The starting design was a 64-residue minibinder of four helices, modelled against a histidine phosphatase family protein from a Gammaproteobacteria bacterium. Every structure and binding effect described here was computed rather than measured.

Target: MQNRLFVMRHGESLANRQGLIVSKPANGVAAYGLSDTGRQQADDSLKRETRLDSQTVIISSDFKRAVDTARIASERLGVDVPLTFDERLRERDFGDLELTDVSNYRKIWVLDKEDPDHTSDGVESVNAVVARLCGLLKDIDQRYSDKNILLVSHGDILQILQAVIERLPPANHRSVNHLGTAEIRQLSPC

Starting design: MIDYSKLSQEEKVEAAKKVMAEYGWPEASFAENNPETYARFLEELAKVKTLEDLDNLATKYQAN

Predicted starting complex, target first:
């Protein structure tokens, strides 16, 4: 029996509120958790969610904003096992753009469409992200059967993952329907 | 060059939707999950004066 894959973007974070790129573990693991609004977003999303239950396997980025979101999901779903964290769900590394204004994302997204292997400004390439996500999907398929799987992660990561799952070019990940803060979306496996 | 400070709030919202069209309007963040996020967006939108301001604001609300 195949697993059912769900993704959840973290709720609004203090990085979102400040308009900062926070993409390196040194900054995002220890800091920039959910805002009060972000906590409410996650709580409201889980209150409305009817496809997930207490048997859901939750796997999260270890960035604080994702951890905060995953804990709310675990509490609301009644999951009583410890959360699983996986570094392959970490935010895309934006290199030299770290702690700069979020407007810098746009120039990277333009370059992504032209060359998914680019590493301009030291940014982790789209194809490097694809590689780590494919490794995670393989491990999930080997470890779990007939489970609801909830992946808690970040905007670029989850939109790239959706492109991979739907067999769309990962270079065009920003043309996938925007994944909102705390939004839960089911992805159809390839 | 459009002077966005002369647009009504409704005209600014329509301009923002057009700028965001390529990367998607953040419907889940604005309408269903929390009206406070949309209210903040509108406050910031009211201050937009140039296309560059609008593009930067759009990117902020489509960010990671």
């Amino acid at each position: 029996m195949q697993n059912r894959l769900f993704v959840m973007r973290h709720g609004e974070s203090l990085a979102n509120r400040q308009g900062l790129i926070v993409s390196k573990p040194a900054n995002g693991v220890a800091a920039y958790g959910l805002s009060d609004t972000g906590r409410q977003q996650a709580d409201d999303s889980l209150k409305r969610e009817t496809r997930l239950d207490s048997q859901t396997v939750i796997i999260s980025s270890d960035f604080k904003r994702a951890v905060d979101t995953a804990r709310i999901a675990s509490e609301r779903l009644g999951v009583d096992v410890p959360l699983t964290f996986d570094e392959r769900l970490r935010e895309r590394d934006f290199g030299d753009l770290e702690l700069t204004d979020v407007s810098n994302y746009r120039k990277i997204w333009v370059l992504d469409k032209e060359d998914p292997d680019h590493t301009s400004d030291g940014v982790e390439s789209v194809n490097a992200v694809v590689a780590r996500l494919c490794g995670l999907l393989k491990d999930i398929d080997q470890r779990y059967s007939d489970k609801n799987i909830l992946l808690v992660s970040h905007g670029d990561i989850l939109q790239i993952l959706q492109a991979v799952i739907e067999r769309l070019p990962p270079a065009n990940h920003r043309s996938v329907n925007h994944l909102g803060t705390a939004e839960i979306r089911q992805l159809s496996p390839c | 060059m459009i002077d966005y400070s002369k647009l009504s709030q409704e005209e600014k919202v329509e301009a923002a939707k057009k700028v965001m069209a390529e990367y998607g309007w953040p419907e889940a963040s604005f309408a269903e999950n929390n009206p406070e996020t949309y209210a903040r967006f509108l406050e910031e939108l009211a201050k937009v004066k140039t296309l560059e301001d609008l593009d930067n604001l759009a990117t902020k609300y489509q960010a990671n």

The binder's helix 4 lay along target Val102, Ser103, Arg106 and Trp109, and its tail reached target Arg9 and Asn16. Helix 2 rested on target His178, Thr181 and Glu183, while helix 3 met target Glu12, Thr37 and Gln41. Helix 1 touched target Trp109, Lys113 and Arg174.

The first variant combined Gly24Ser, at a loop residue that grazed target His178, with Ser29Tyr, at a helix 2 residue hydrogen-bonded to target Thr181. It was predicted to bind better and became the current lead. Ser24 made no lasting contact, whereas Tyr29 hydrogen-bonded to target Ser45 and lay against Glu183. The binder shifted, giving up helix 1 contacts and bringing Trp25, Phe30 and Tyr61 onto the target. Tyrosine's reach may have helped, though neither mutation was tested alone.

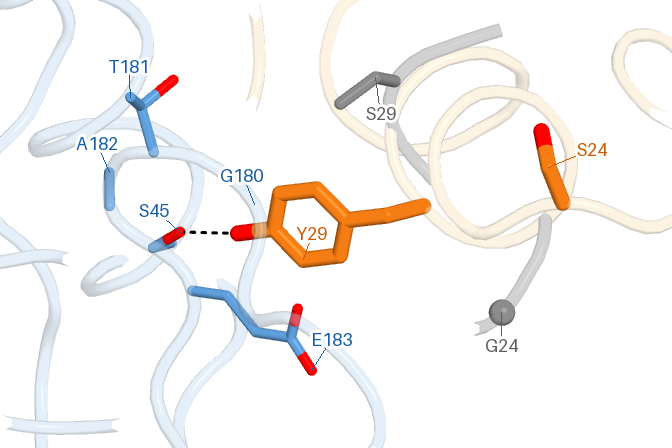
Ser29Tyr and Gly24Ser with target Ser45, Thr181 and Glu183, the old binder overlaid on the new pose (old side chains gray, new orange, target blue). These views use one predicted model apiece and draw its polar contacts as dashes; the description keeps to bonds found in a majority of the models.

Trp25Tyr changed a loop residue resting on target His178 and Gly180. Predicted binding was better, and the mutation was kept. Tyr25 settled against target Asn177, while binder Pro26 took over the contacts with target His178 and Gly180, perhaps because the smaller ring left room.

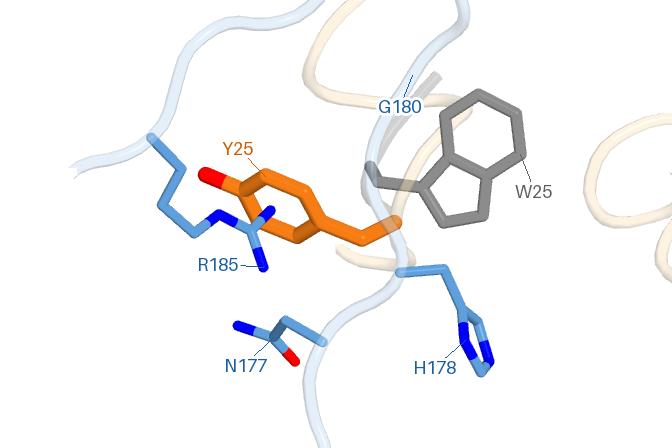
Trp25Tyr beside target Asn177, His178 and Gly180.

Pro26Gln replaced that proline, and Tyr61Ser altered a helix 4 residue whose backbone bonded to target Arg9. The pair was predicted to bind far worse than the current lead. Both positions kept their contacts, although binder Tyr29 left target Gly180, which hardly explains so large a drop.

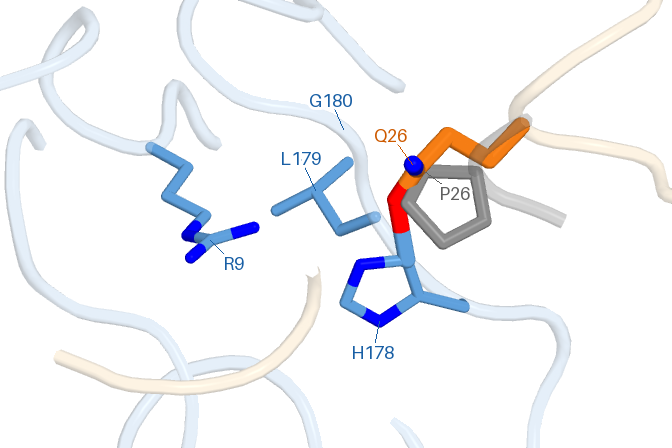
Pro26Gln beside target His178, Leu179 and Gly180.

In helix 4, Glu52Lys and Asp55Gln replaced acids that respectively brushed and leaned on target Arg106. Modelled binding was much worse, with no reliable placement of the binder. Removing two negative charges and adding a positive one probably suited the arginine poorly.

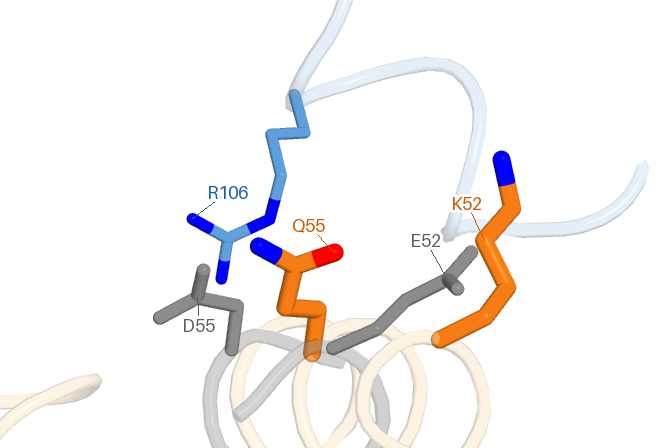
Glu52Lys and Asp55Gln near target Arg106.

Thr37Leu removed a helix 3 hydroxyl bonded to target Gln41. It came with Ala63Leu in the tail, where alanine nestled against target Val102 and Tyr105 and made backbone hydrogen bonds to target Arg9 and Asn16. This variant was predicted to bind far worse, and its pose was uncertain. The lost bond or crowding at the tail could have been responsible.

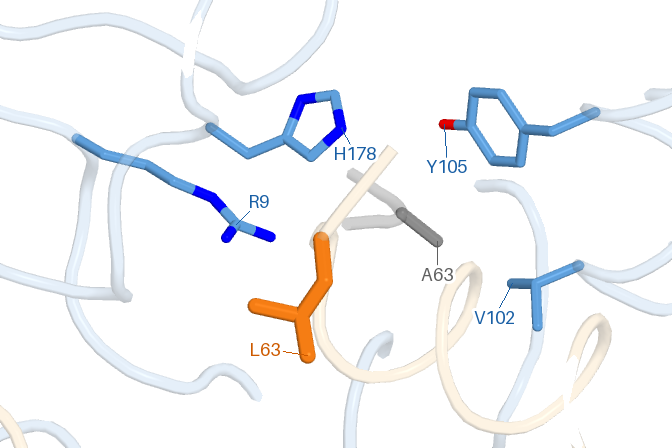
Ala63Leu, overlaid on the earlier pose, with target Arg9, Val102 and Tyr105.

Asn33Ala, at a helix 2 residue hydrogen-bonded to target Arg48, was paired with Ala63Pro at the same tail position. The prediction was for much worse binding, without a dependable pose. Alanine lacks the side-chain amide for such bonding, and proline may have distorted the tail's backbone.

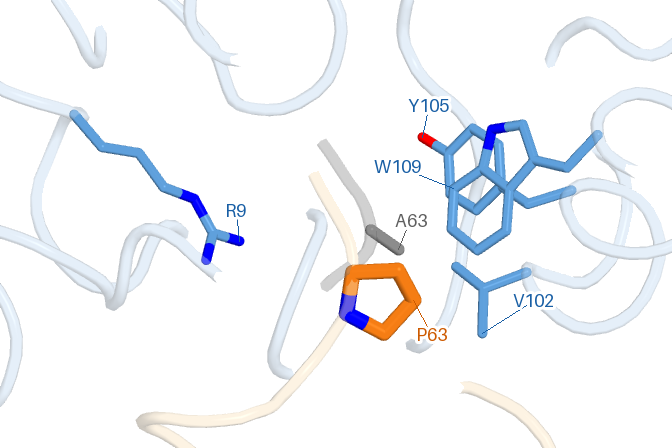
Ala63Pro among target Arg9, Val102, Tyr105 and Trp109.

Asn64Leu changed the binder's terminal residue, which hydrogen-bonded to target His10 and Tyr105 and to the target backbone at Leu20, Val22 and Gly155. This mutation alone made predicted binding far worse. No convincing complex emerged, probably because leucine cannot supply the side-chain hydrogen bonds that asparagine made in this polar pocket.

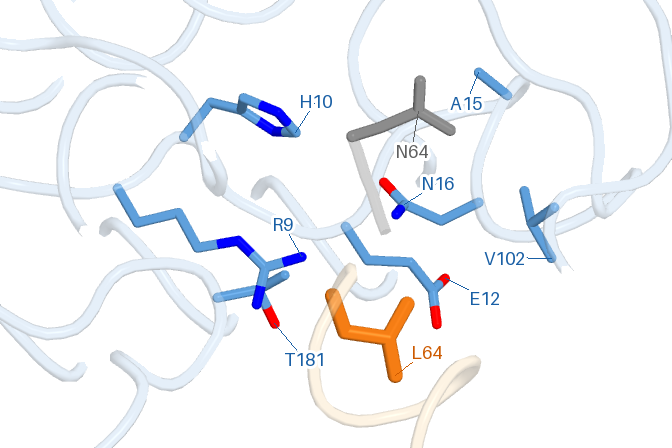
Asn64Leu, overlaid on the earlier pose, with target Arg9, His10 and Asn16.

Tyr29Ile removed the side chain that met target Ser45, Gly180 and Glu183, while Ala63Gly removed the methyl facing target Val102 and Tyr105. Together they were predicted to bind far worse, leaving the binder's position unresolved. Both plausibly gave up packing, and glycine may also have loosened the tail.

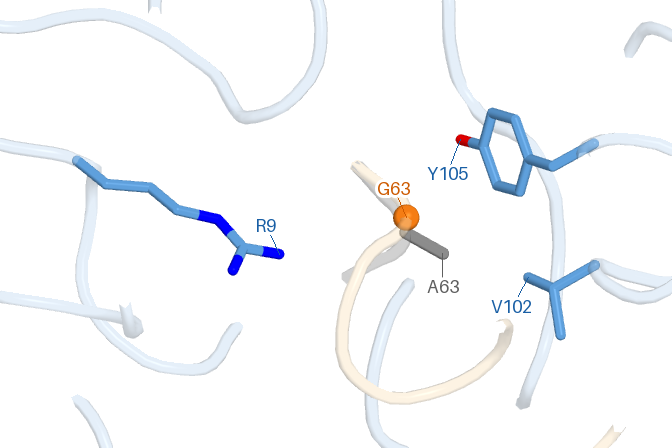
Ala63Gly beside target Arg9, Val102 and Tyr105.

Met20Phe, at a helix 1 position without stable target contact, accompanied Tyr29Glu, at the tyrosine lying against target Glu183. Computed binding was much worse, and no trustworthy pose was found. Repulsion between the glutamates was one possible cause, as was disturbance of the binder's fold by phenylalanine.

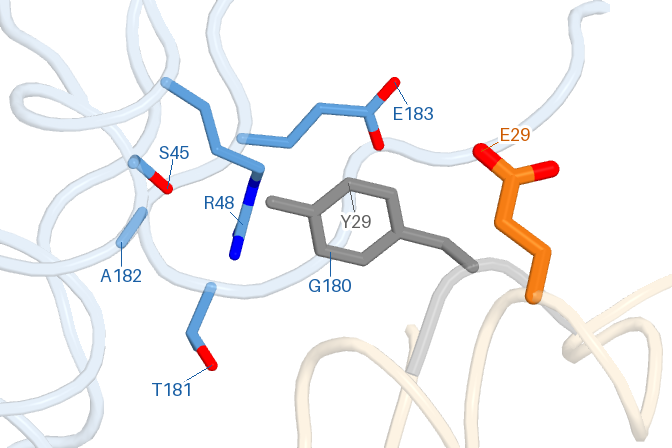
Tyr29Glu, overlaid on the earlier pose, with target Ser45, Arg48 and Glu183.

Ala63Thr changed only the alanine against target Val102 and Tyr105. The variant was predicted to bind far worse and could not be placed with confidence. This suggested a closely fitted site, where even a modest branched side chain interferes with the neighbouring backbone bonds.

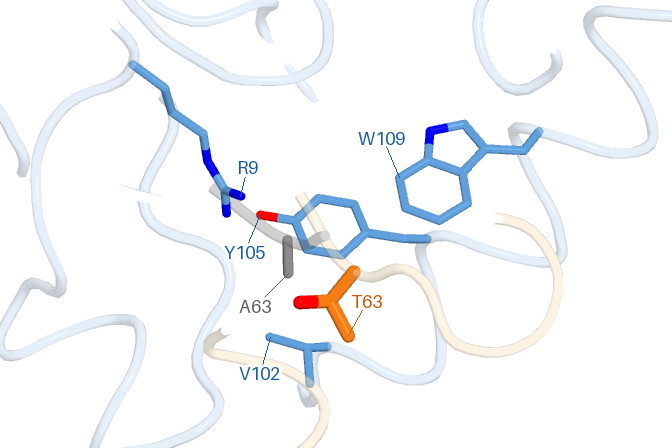
Ala63Thr among target Arg9, Val102, Tyr105 and Trp109.

Pro26Leu and Ala63Leu put leucines where proline had touched target His178 and Gly180 and alanine had touched target Val102 and Tyr105. Far worse binding was predicted, with an uncertain pose. A cramped tail would account for this, although losing the rigid proline could have contributed.

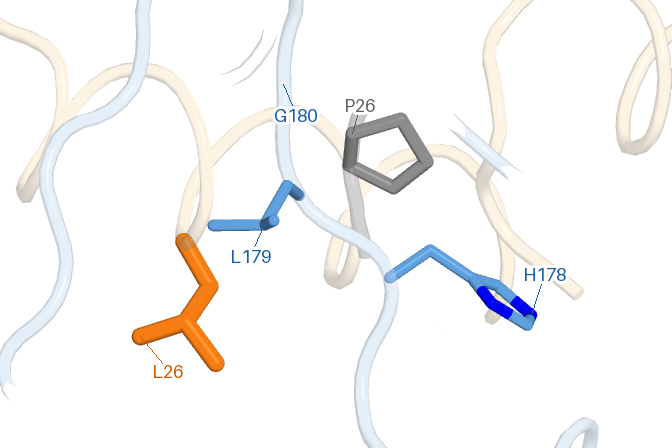
Pro26Leu, overlaid on the earlier pose, with target His178, Leu179 and Gly180.

Thr59Ile and Gln62Met replaced two polar residues of helix 4. Both had touched target Trp109, with the threonine hydrogen-bonded to target Arg106 and the glutamine to target Arg174 and His178. The variant was predicted to bind far better and became the current lead. Ile59 spread across target Val102, Ser103, Tyr105, Arg106 and Trp109. Met62 lay against target Trp109 and His178, bonding to the latter through its own backbone. Elsewhere, binder Asp55 gained a salt bridge to target Arg106, and binder Tyr29 a hydrogen bond to target Arg48, while binder Pro26 left target His178. Covering this largely hydrophobic patch apparently outweighed the lost side-chain hydrogen bonds, though each mutation's share is unknown.

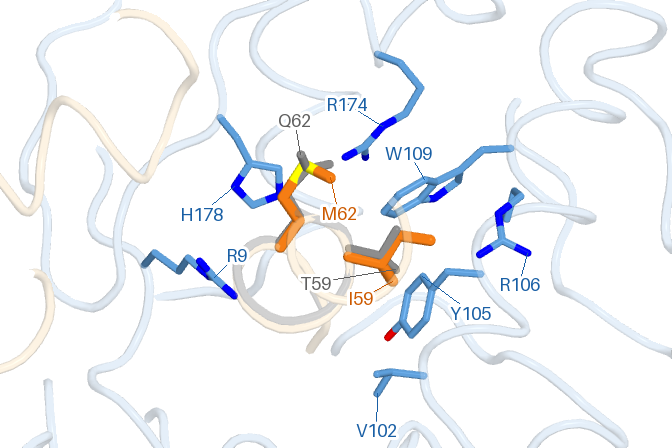
Thr59Ile and Gln62Met with target Val102, Tyr105, Arg106, Trp109 and His178.

Asn56Gln lengthened a helix 4 side chain that hydrogen-bonded to target Arg106. Against the current lead, predicted binding was much worse. Gln56 only skimmed target Ser103, and the side chains of binder Tyr29 and Asn33 lost their bonds to target Arg48, though Asn33 regained a backbone bond. The extra methylene probably put the amide out of position.

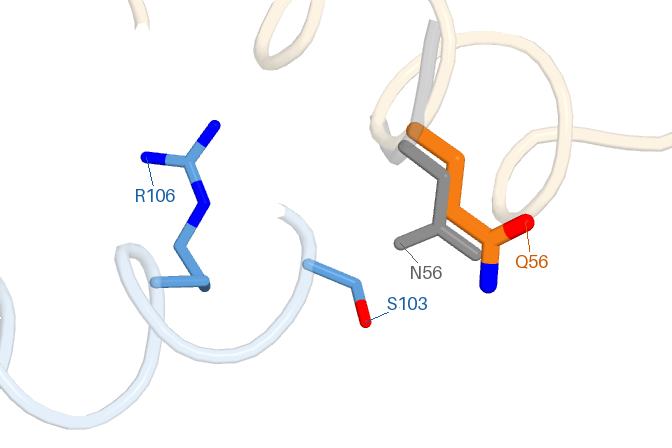
Asn56Gln beside target Ser103 and Arg106.

Pro26Thr and Phe30Ile altered two helix 2 residues resting on target Gly180. The result was predicted to bind far worse. Thr26 bonded to the backbone of target His178, and binder Tyr25 to target Glu183 and Arg185, but Ile30 made no consistent contact and binder Tyr29 lost target Arg48. The new polar contacts seemingly could not replace close packing over the glycine.

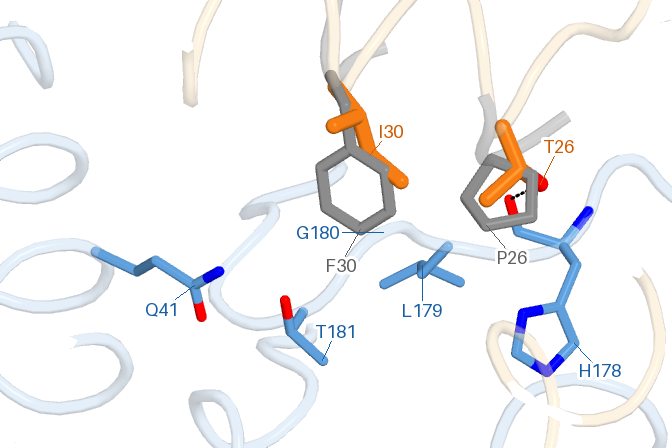
Pro26Thr and Phe30Ile with target His178, Gly180 and Thr181.

Tyr29Phe removed the hydroxyl bonded to target Ser45 and Arg48, and Asn64Ser shortened the side chain bonded to target Leu20 and Val22. Binding was computed to be far worse, and the pose was unreliable. Lost hydrogen bonds at either site could explain it.

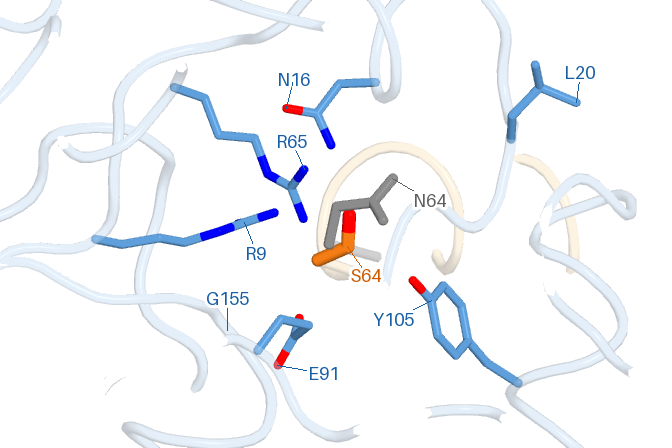
Asn64Ser among target Arg9, Asn16, Leu20, Tyr105 and Gly155.

Pro26Leu, at the proline over target Gly180, came with Ala63Met, at the alanine against target Val102 and Tyr105. The pair was predicted to bind far worse, with no clear pose. Methionine was probably too long for the tail's site, though the proline's loss may also have mattered.

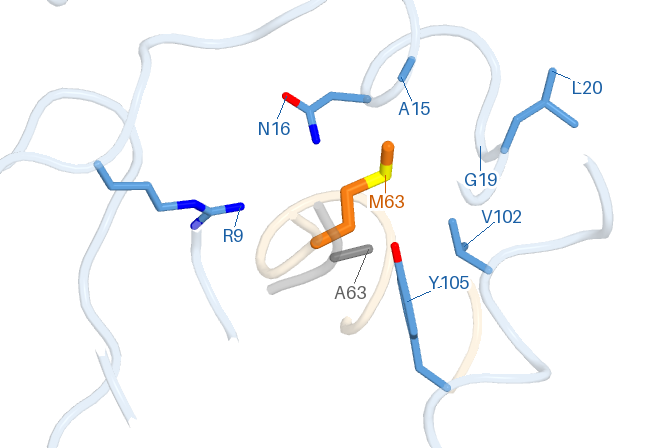
Ala63Met among target Arg9, Asn16, Val102 and Tyr105.

Tyr29Phe, again removing the hydroxyl bonded to target Ser45 and Arg48, was combined with Lys60Ala, at a helix 4 residue in slight contact with target Asn16 and Val102. This variant was predicted to bind much worse and had no well-defined placement. Because the lysine touched so little, the missing hydroxyl seemed the likelier cause, although its effect was not isolated.

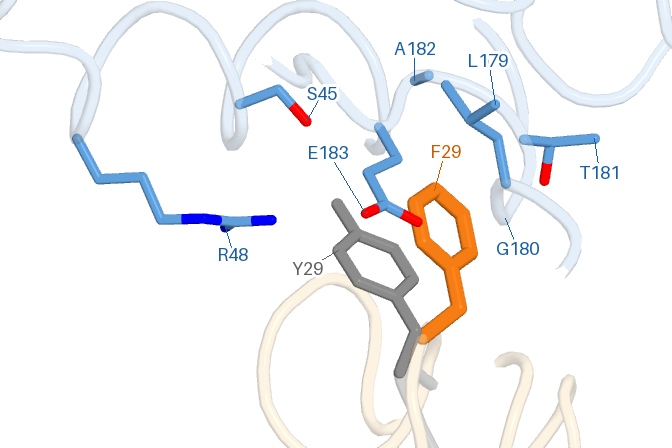
Tyr29Phe, overlaid on the earlier pose, with target Ser45, Arg48, Gly180 and Glu183.

The best design overall carried Gly24Ser, Trp25Tyr, Ser29Tyr, Thr59Ile and Gln62Met. It was predicted to bind far better than the starting design, with a confidently modelled interface.

Final design: MIDYSKLSQEEKVEAAKKVMAEYSYPEAYFAENNPETYARFLEELAKVKTLEDLDNLAIKYMAN

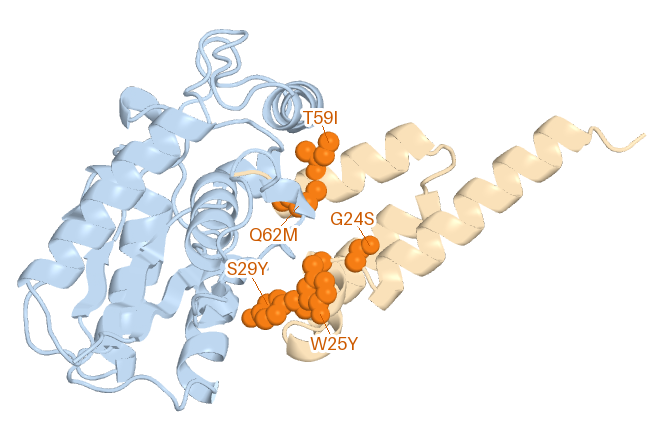
The whole final complex, with the target pale blue, the binder pale orange and the side chains that differ from the start as orange spheres.

The predictions favored hydrophobic side chains at binder positions 59 and 62, together covering target Val102, Tyr105, Trp109 and His178, with an acid at binder position 55 and asparagine at 56 facing target Arg106. In the tail they favored alanine at 63 and a hydrogen-bonding asparagine at 64. Around helix 2 they favored binder Tyr29 reaching target Ser45 and Arg48, binder Pro26 and Phe30 over target Gly180, and tyrosine rather than tryptophan at binder position 25.

The clearest things to avoid, each predicted to weaken binding on its own, were glutamine at binder position 56, threonine at 63 and leucine at 64. Paired mutations also argued, less directly, against other replacements of Ala63, losing the Tyr29 hydroxyl or the Pro26 ring, and removing negative charge near target Arg106.